Substitutions in a minibinder against a cyanobacterial Bro-N domain-containing protein

A phenylalanine on a strand, its ring available to an approaching helix, was the most distinctive residue of the site studied here. The target was a Bro-N domain-containing protein from Cyanobacteriota, and the site also took in a helical stretch and a loop, both bearing lysines. The binder was a helical miniprotein of 94 residues. Every structure and effect reported here came from computation rather than measurement.

Target sequence: MLNIVFYPANGELSYSVDVSEEIYQWLAKSEFSKIGKSVLRKMEIDGETEKLFLVKLGKDTRKKFKNFFRDVITQESDQVLTQLGDSPSKQEYQQATYRLKILQELRKCIENQDYLYLQRC

Starting binder sequence: SLKDGFALIGDSMDSDEDANQFLFIAERVSRAKTREERVAIFLEFFKNERDLLPKAIKAAEKALENKDLTKKEREEIKEIKSILEEVAEKIKNQ

Modelled complex:
């Protein structure tokens, strides 16, 4: 399973956004993968120490992520409206909006100040 | 998992942006259990990312110049470099 994981302060639950292979590859090749600084850090998960590549969500880094998602969501919204036309089937609607729903979920997590770290896995 | 090797290669890259992008896919690669899986993951990523692969190989070569590497660190960097070189050859032949 491919996902983007957001970590809050110690003792609170992480939140995982599951992504398709297609969205993962797109994020990996986009500006999303370039923002911030990925650092190998030790984290305690389920009583075990894990080494994870984490990006700290400081003010400047979070602003860059916010700008990225605003731009790509705007572009995706335009594409969805063009693709759907006037009378989409249920399947056409679900396929056309799937990517936009994931991008909006990721944007909301970036804007949630309780999350301090991002794992791009 | 090769994570220490990946981190050391990332530290040897010329920019934080290149390091971040390399480490993005390296996180997924570190979870793979076989060389074949690791090659496949890198191949899918790098086939459309022409500039980063040579930079990653160069960074691995630079990381190997560090005389203070432990034996484990050196072997991990060598294994990662070997995988990247196999991926480069496969891309060249496609």
């Amino acid at each position: 399973m491919l996902n983007i994981v957001f970590y809050p302060a110690n003792g609170e639950l992480s939140y995982s956004v599951d992504v398709s292979e297609e969205i993962y590859q797109w994020l990996a090749k986009s500006e999303f993968s370039k923002i911030g600084k990925s650092v190998l850090r030790k984290m305690e998960i389920d009583g075990e120490t894990e080494k994870l590549f984490l990006v700290k969500l400081g003010k400047d880094t979070r602003k860059k992520f916010k700008n990225f998602f605003r731009d790509v969501i705007t572009q995706e919204s335009d594409q969805v409206l063009t693709q759907l036309g006037d009378s989409p089937s249920k399947q056409e609607y679900q396929q056309a909006t799937y990517r936009l729903k994931i991008l909006q979920e990721l944007r909301k997590c970036i804007e949630n100040q309780d999350y301090l770290y991002l794992q791009r896995c | 998992s090769l994570k220490d090797g990946f981190a050391l290669i990332g530290d040897s890259m010329d920019s934080d942006e290149d390091a971040n992008q390399f480490l993005f896919i390296a996180e997924r690669v570190s979870r793979a259990k076989t060389r074949e899986e690791r090659v496949a993951i890198f191949l899918e990523f790098f086939k459309n990312e022409r500039d980063l692969l040579p930079k990653a190989i160069k960074a691995a070569e630079k990381a190997l110049e560090n005389k203070d590497l432990t034996k484990k660190e050196r072997e991990e960097i060598k294994e990662i470099k070997s995988i990247l070189e196999e991926v480069a050859e496969k891309i060249k032949n496609q």

Residues below belong to the binder unless marked as the target's. In the starting design, K3 and A7 of helix 1 lay against target L40 and the strand phenylalanine, target F53, while D4 paired with target K51. Helix 2 supplied most of the interface. Its N20 hydrogen bonded to the backbone of the target loop, L23 and E27 touched target F53, R28 paired with target E21, and F24 sat among target Y24, L27, A28, F32, S33 and R120. F45 of helix 3 rested on target A28 and K29. Each round was built on, and compared with, the best design so far, called the template.

In round 1, E17→W in helix 2 ranked lower than the starting design. Tryptophan lay against target K34 as glutamate had, but N20 lost its hold on that lysine and R28 left target Y24. The bulky ring gained no new partner and may have disturbed its neighbours.

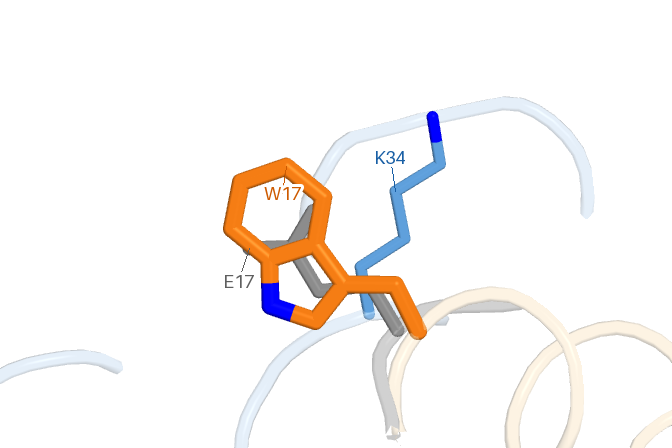
E17→W beside target K34, with the old side chain in gray, the new one in orange and the target in blue. Each close-up shows one of several predicted models, with close polar atoms joined by dashes; a bond that most other predictions lack is treated as absent in the text.

Round 2 tested E17→R, and computed binding went up. Arginine kept the contact with target K34 and added a salt bridge to target E31, a residue that glutamate would tend to repel. That pairing apparently outweighed the cost of placing a positive charge near the lysine. R17 entered the template.

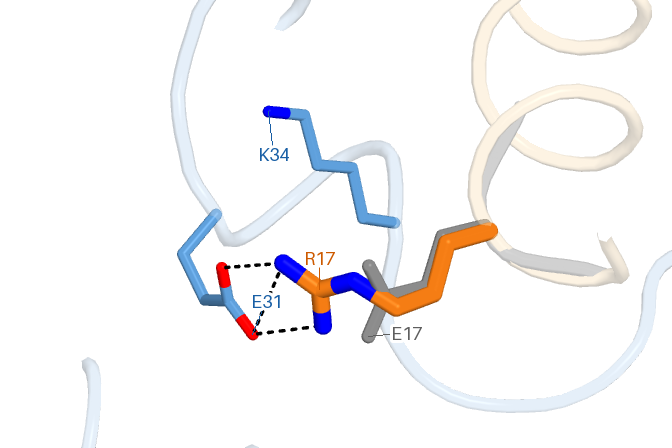
E17→R with target E31 and K34.

F6→D and Q21→H, made together in round 3, were predicted to be harmful. In helix 2, Q21 had hydrogen bonded to the backbone of target A28 and, through its own backbone, to target S33, whereas histidine retained only the contact with target K34. In helix 1, aspartate still touched target F53, but offered a charge where there had been an aromatic ring. Either change could have been responsible.

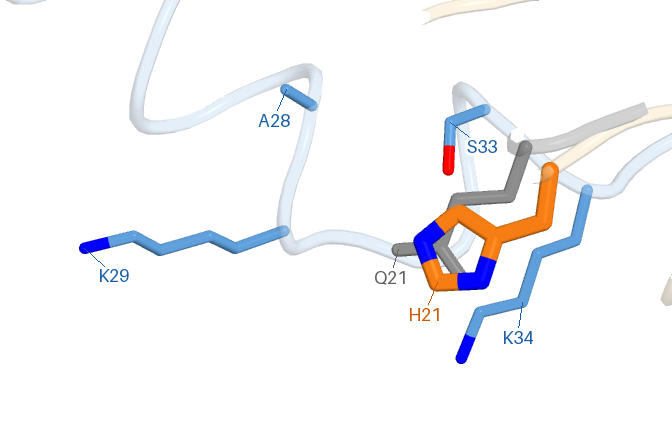
Q21→H with target A28, K29, S33 and K34.

Round 4 combined E27→S with F45→Y and left computed binding about level. Serine gave up the contact with target F53 and the hydrogen bond to target Q119, touching target C121 instead. Tyrosine left target K29 but hydrogen bonded to the backbone of target A28. Both changes may have been harmless, or a gain may have offset a loss. Neither was carried forward.

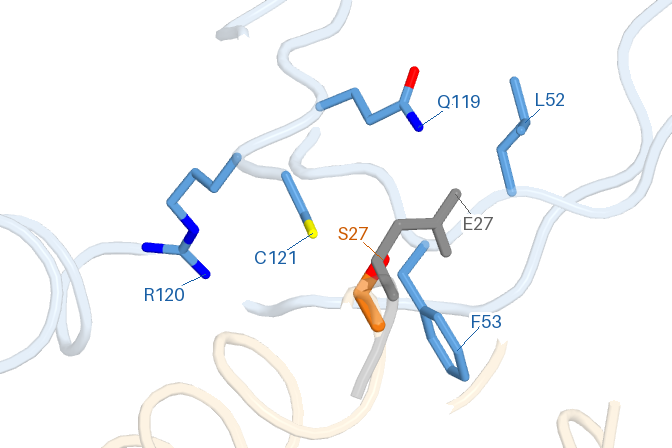
E27→S with target F53, Q119 and C121.

With K3→N, R17→N and N20→Q in round 5, the design ranked far lower. The binder could not be placed reliably on the target, so its new contacts were unknown. In the template, K3 had reached across target L40, K51 and F53, R17 had paired with target E31, and N20 had bonded to the backbone of target K34, G36 and S38. Altering these anchors together probably removed too much support.

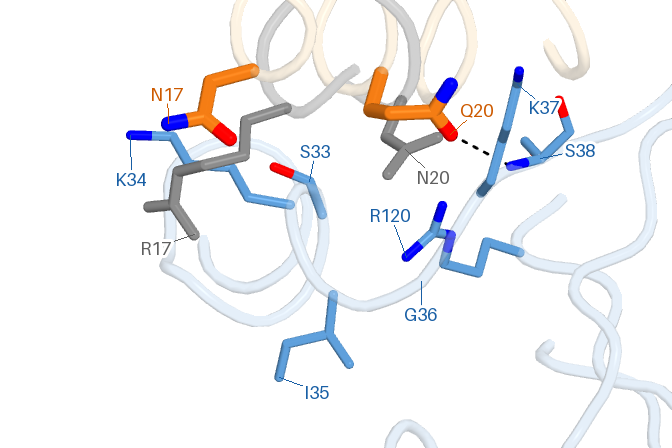
N20→Q and R17→N with target S33 through S38 and R120.

Computed binding went down sharply with R17→Y in round 6. Tyrosine still lay against target K34 but could not form the salt bridge to target E31. Nearby, Q21 lost its hydrogen bonds to target A28 and S33. As a lone substitution, this suggested that position 17 needed the charge pairing more than a large surface against the lysine.

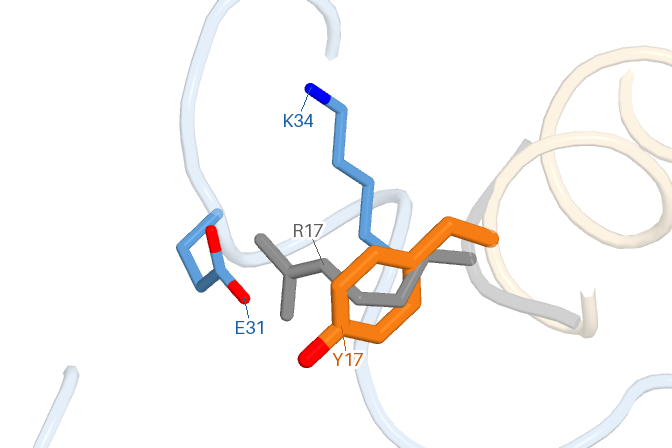
R17→Y with target E31 and K34.

Round 7 paired F6→D with E49→Q, and the variant ranked lower. In the loop after helix 3, glutamine stayed against target K29 and gained a hydrogen bond to its backbone, although a negative charge near that lysine was removed. Aspartate again met target F53. A carboxylate is a poor partner for an aromatic face, which would fit rounds 3 and 7, but F6→D was not tested alone.

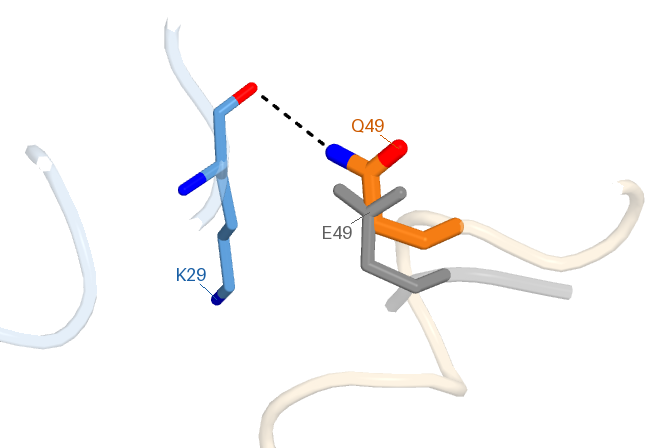
E49→Q with target K29.

In round 8, R17→M and F24→W were predicted to be very harmful. Methionine touched target K34 without pairing with target E31. Tryptophan met the same target residues as F24 had, yet F6 and A7 came away from target F53. The larger ring may have shifted helix 1, though the missing salt bridge could also have accounted for the drop.

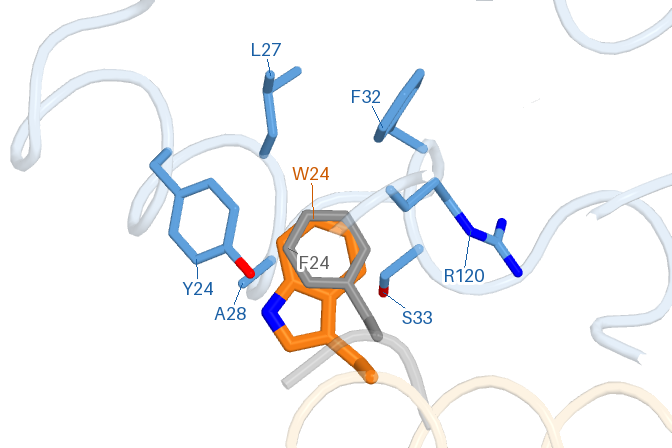
F24→W among target Y24, L27, A28, F32, S33 and R120.

A26→L, in round 9, lowered computed binding. This helix 2 alanine had made no lasting contact, and leucine reached target F53. Although N20 and E27 also gained contacts, F6 lost target F53 and K3 no longer lay against target L40 and K51. Leucine seemed to compete with helix 1 for the same part of the strand.

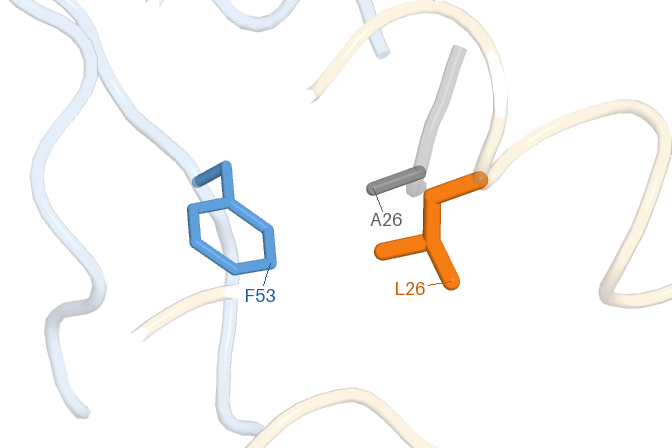
A26→L with target F53.

Round 10 introduced R17→G and K67→E, which together ranked far lower. Glycine, having no side chain, lost the salt bridge to target E31 and only grazed target K34, and Q21 lost its backbone bond to target S33. Glycine also tends to loosen helices. Loop position 67 had no stable target contact in either form, making position 17 the likelier cause.

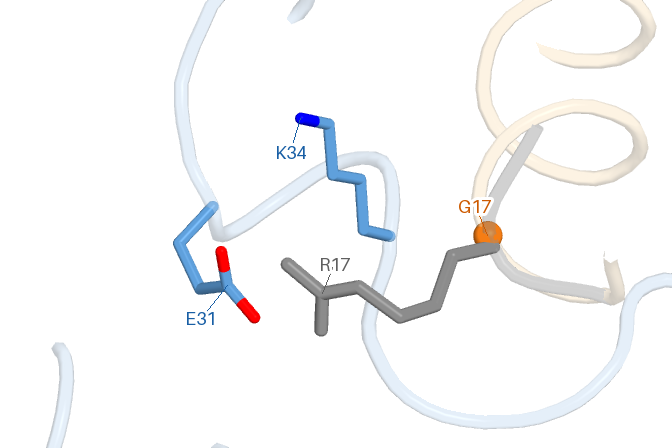
R17→G with target E31 and K34.

N48→D and E65→K were predicted to be helpful in round 11. In helix 3, N48 had simply rested against target K29, and the similarly sized aspartate added a salt bridge to it. E44 also gained a backbone hydrogen bond with that lysine. Position 65 in helix 4 stayed off the interface, so the new charge pair was the more plausible explanation, though it was not isolated. Both substitutions joined the template.

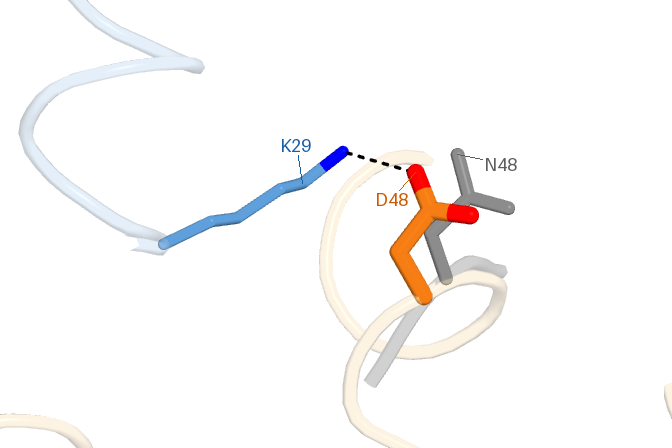
N48→D with target K29.

In round 12, E27→L ranked lower. Leucine exchanged the contact with target F53 and the hydrogen bond to target Q119 for a contact with target C121, and K3 also left target F53. Serine had made the same exchange in round 4 without a net penalty, so the lost bond was probably not the whole reason. A bulky nonpolar group may have suited this partly polar spot poorly.

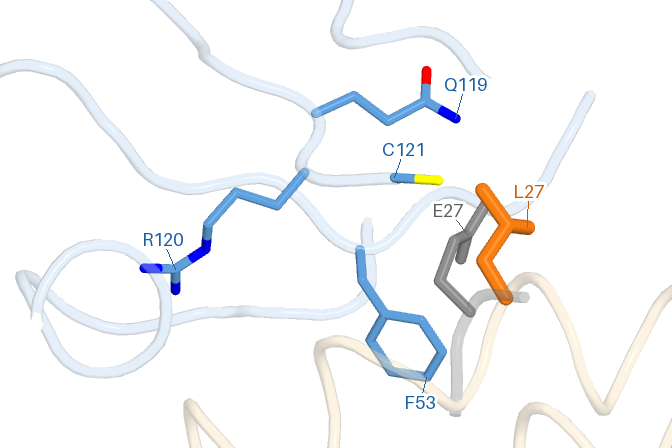
E27→L with target F53, Q119, R120 and C121.

Round 13 brought A7→E, E27→D and F45→Y, and computed binding went down. Aspartate preserved the contacts of E27 and added a hydrogen bond to the backbone of target F53. Glutamate at position 7 set a charge against the nonpolar target L40 and F53, while tyrosine kept target A28 but lost target K29. Q21 also lost its bond to target A28. The charge at position 7 was a plausible liability, but the effects could not be separated.

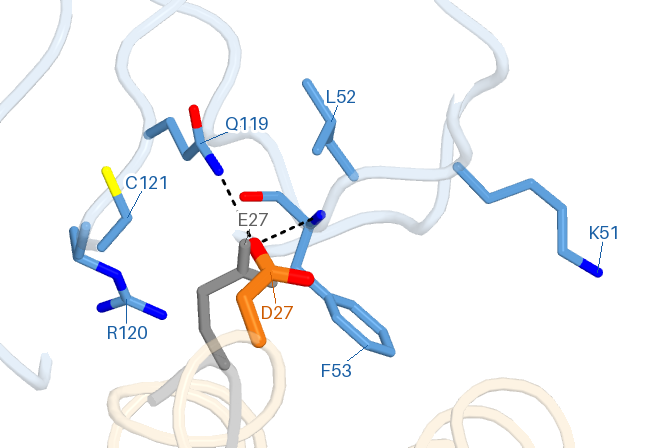
E27→D with target F53, Q119 and their neighbours.

The variant of round 14, carrying D16→E, E44→N and K72→E, ranked higher. In helix 2, D16 had scarcely reached target K37, and the longer glutamate settled against it. In helix 3, asparagine lost the backbone bond to target K29 and only brushed target Q25 and K29. Position 72 in helix 5 remained off the interface. Better reach toward the lysine may have helped, although no substitution could be credited individually. All three were kept in the template.

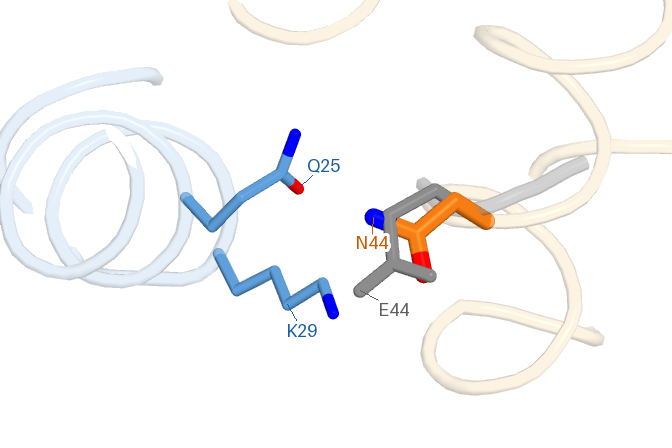
E44→N with target Q25 and K29.

Round 15 tested R17→N with L23→Q, and computed binding fell steeply. Asparagine touched target K34 but lacked the salt bridge to target E31. Glutamine kept the contacts of L23 with target S38 and F53 and added a hydrogen bond to that serine. The result resembled earlier replacements of R17, leaving the effect of a polar residue at position 23 unresolved.

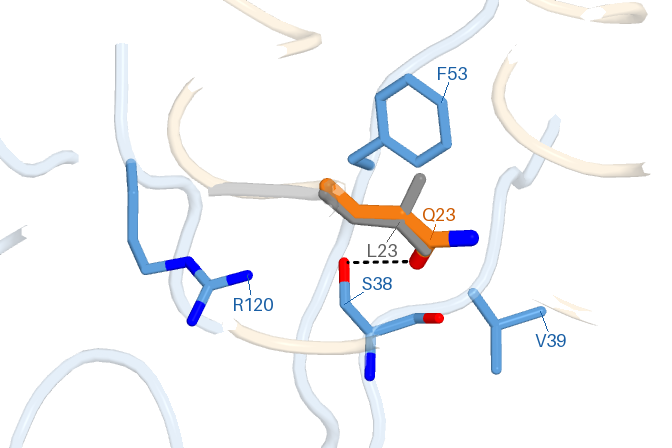
L23→Q with target S38, V39, F53 and R120.

Together, R17→E, Q21→L and E49→M were predicted to be strongly harmful in round 16. Position 17 again carried the same charge as target E31, and the salt bridge disappeared. Leucine lost the hydrogen bonds of Q21 and made only glancing contact with target A28 and S33. Methionine extended from target K29 to target A28, and I25 and A26 also gained contacts, but the added nonpolar packing apparently could not replace the polar interactions.

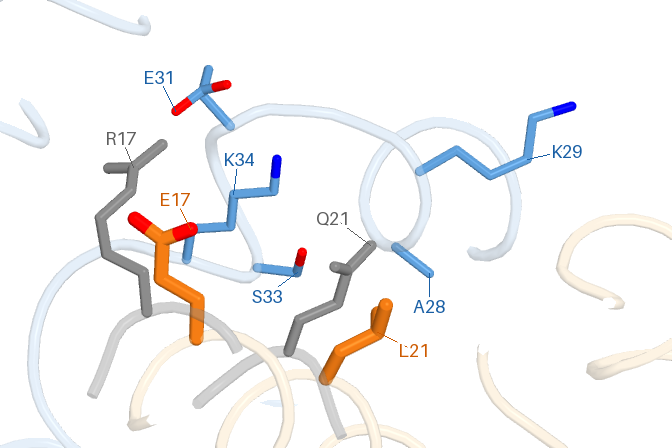
Q21→L and R17→E with target A28, K29, E31, S33 and K34.

In round 17, N20→L, L23→Y and F24→W ranked far lower. No dependable arrangement of the complex emerged. In the template, N20 had hydrogen bonded to target R120 and to the backbone of target S33, I35, G36 and S38, a role that a leucine side chain cannot fill. Enlarging positions 23 and 24 at the same time may also have crowded the centre of the interface.

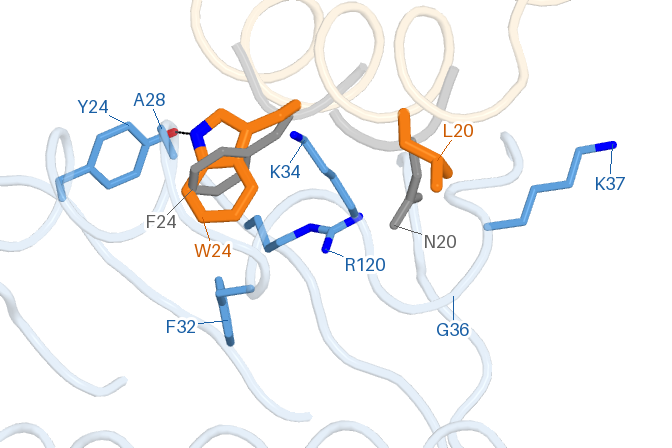
F24→W and N20→L with target Y24, A28, F32, K34, G36, K37 and R120.

With R28→E and E49→L in round 18, computed binding went down. R28 had lain against target L2 and Y24 and formed a salt bridge with target E21. Glutamate lost these contacts and faced that residue with a like charge, and R31 also left target C121. Leucine at position 49 still touched target K29. The charge reversal was the more evident cause, though not an isolated one.

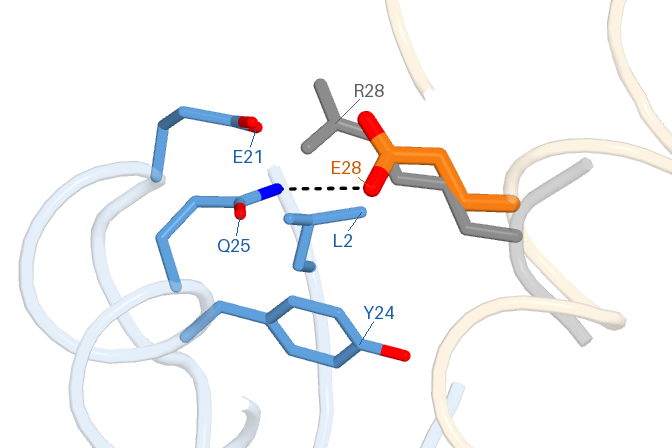
R28→E with target L2, E21, Y24 and Q25.

E27→M, in round 19, was predicted to be harmful. Methionine spread over target L52, F53 and C121 but made no hydrogen bond to target Q119. R28 came away from target L2, and R31 no longer lay against target C121. As with leucine, a sizeable nonpolar side chain here seemed to cost contacts elsewhere.

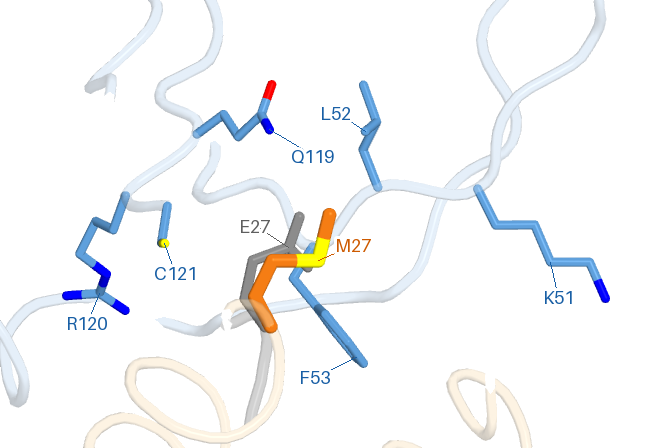
E27→M with target L52, F53, Q119 and C121.

The best design overall was the template from round 14, which ranked far higher than the start and had a confidently predicted interface. It carried D16→E, E17→R, E44→N, N48→D, E65→K and K72→E.

Final binder sequence: SLKDGFALIGDSMDSERDANQFLFIAERVSRAKTREERVAIFLNFFKDERDLLPKAIKAAEKALKNKDLTKEEREEIKEIKSILEEVAEKIKNQ

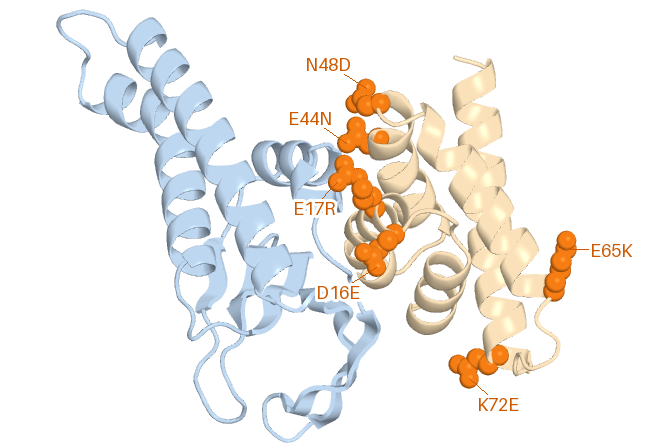
The final complex, with the target in pale blue, the binder in pale orange and the side chains that differ from the start as orange spheres.

Taken together, the predictions favored an interface carried by helix 2. At its centre were phenylalanine at position 24, against the target's helical stretch, and leucine at 23, against target F53, with the amides N20 and Q21 bonding to target backbone. These four were changed only in combinations, so their individual requirements remained inferences. Around them, the predictions favored complementary charges, most clearly arginine at 17 for target E31. With less direct support, they favored arginine at 28 for target E21, aspartate at 48 for target K29 and glutamate at 16 beside target K37. On helix 1, the preferred designs kept K3 and the nonpolar F6 and A7 near the target strand.

Position 27 appeared to suit a polar side chain such as glutamate, and position 26 a small one. The changes to avoid, as far as the predictions showed, were replacing R17, putting leucine or methionine at 27, and crowding helix 1 with leucine at 26. Acidic residues at 6, 7 or 28, and loss of the amides at 20 and 21, were probably unfavorable as well.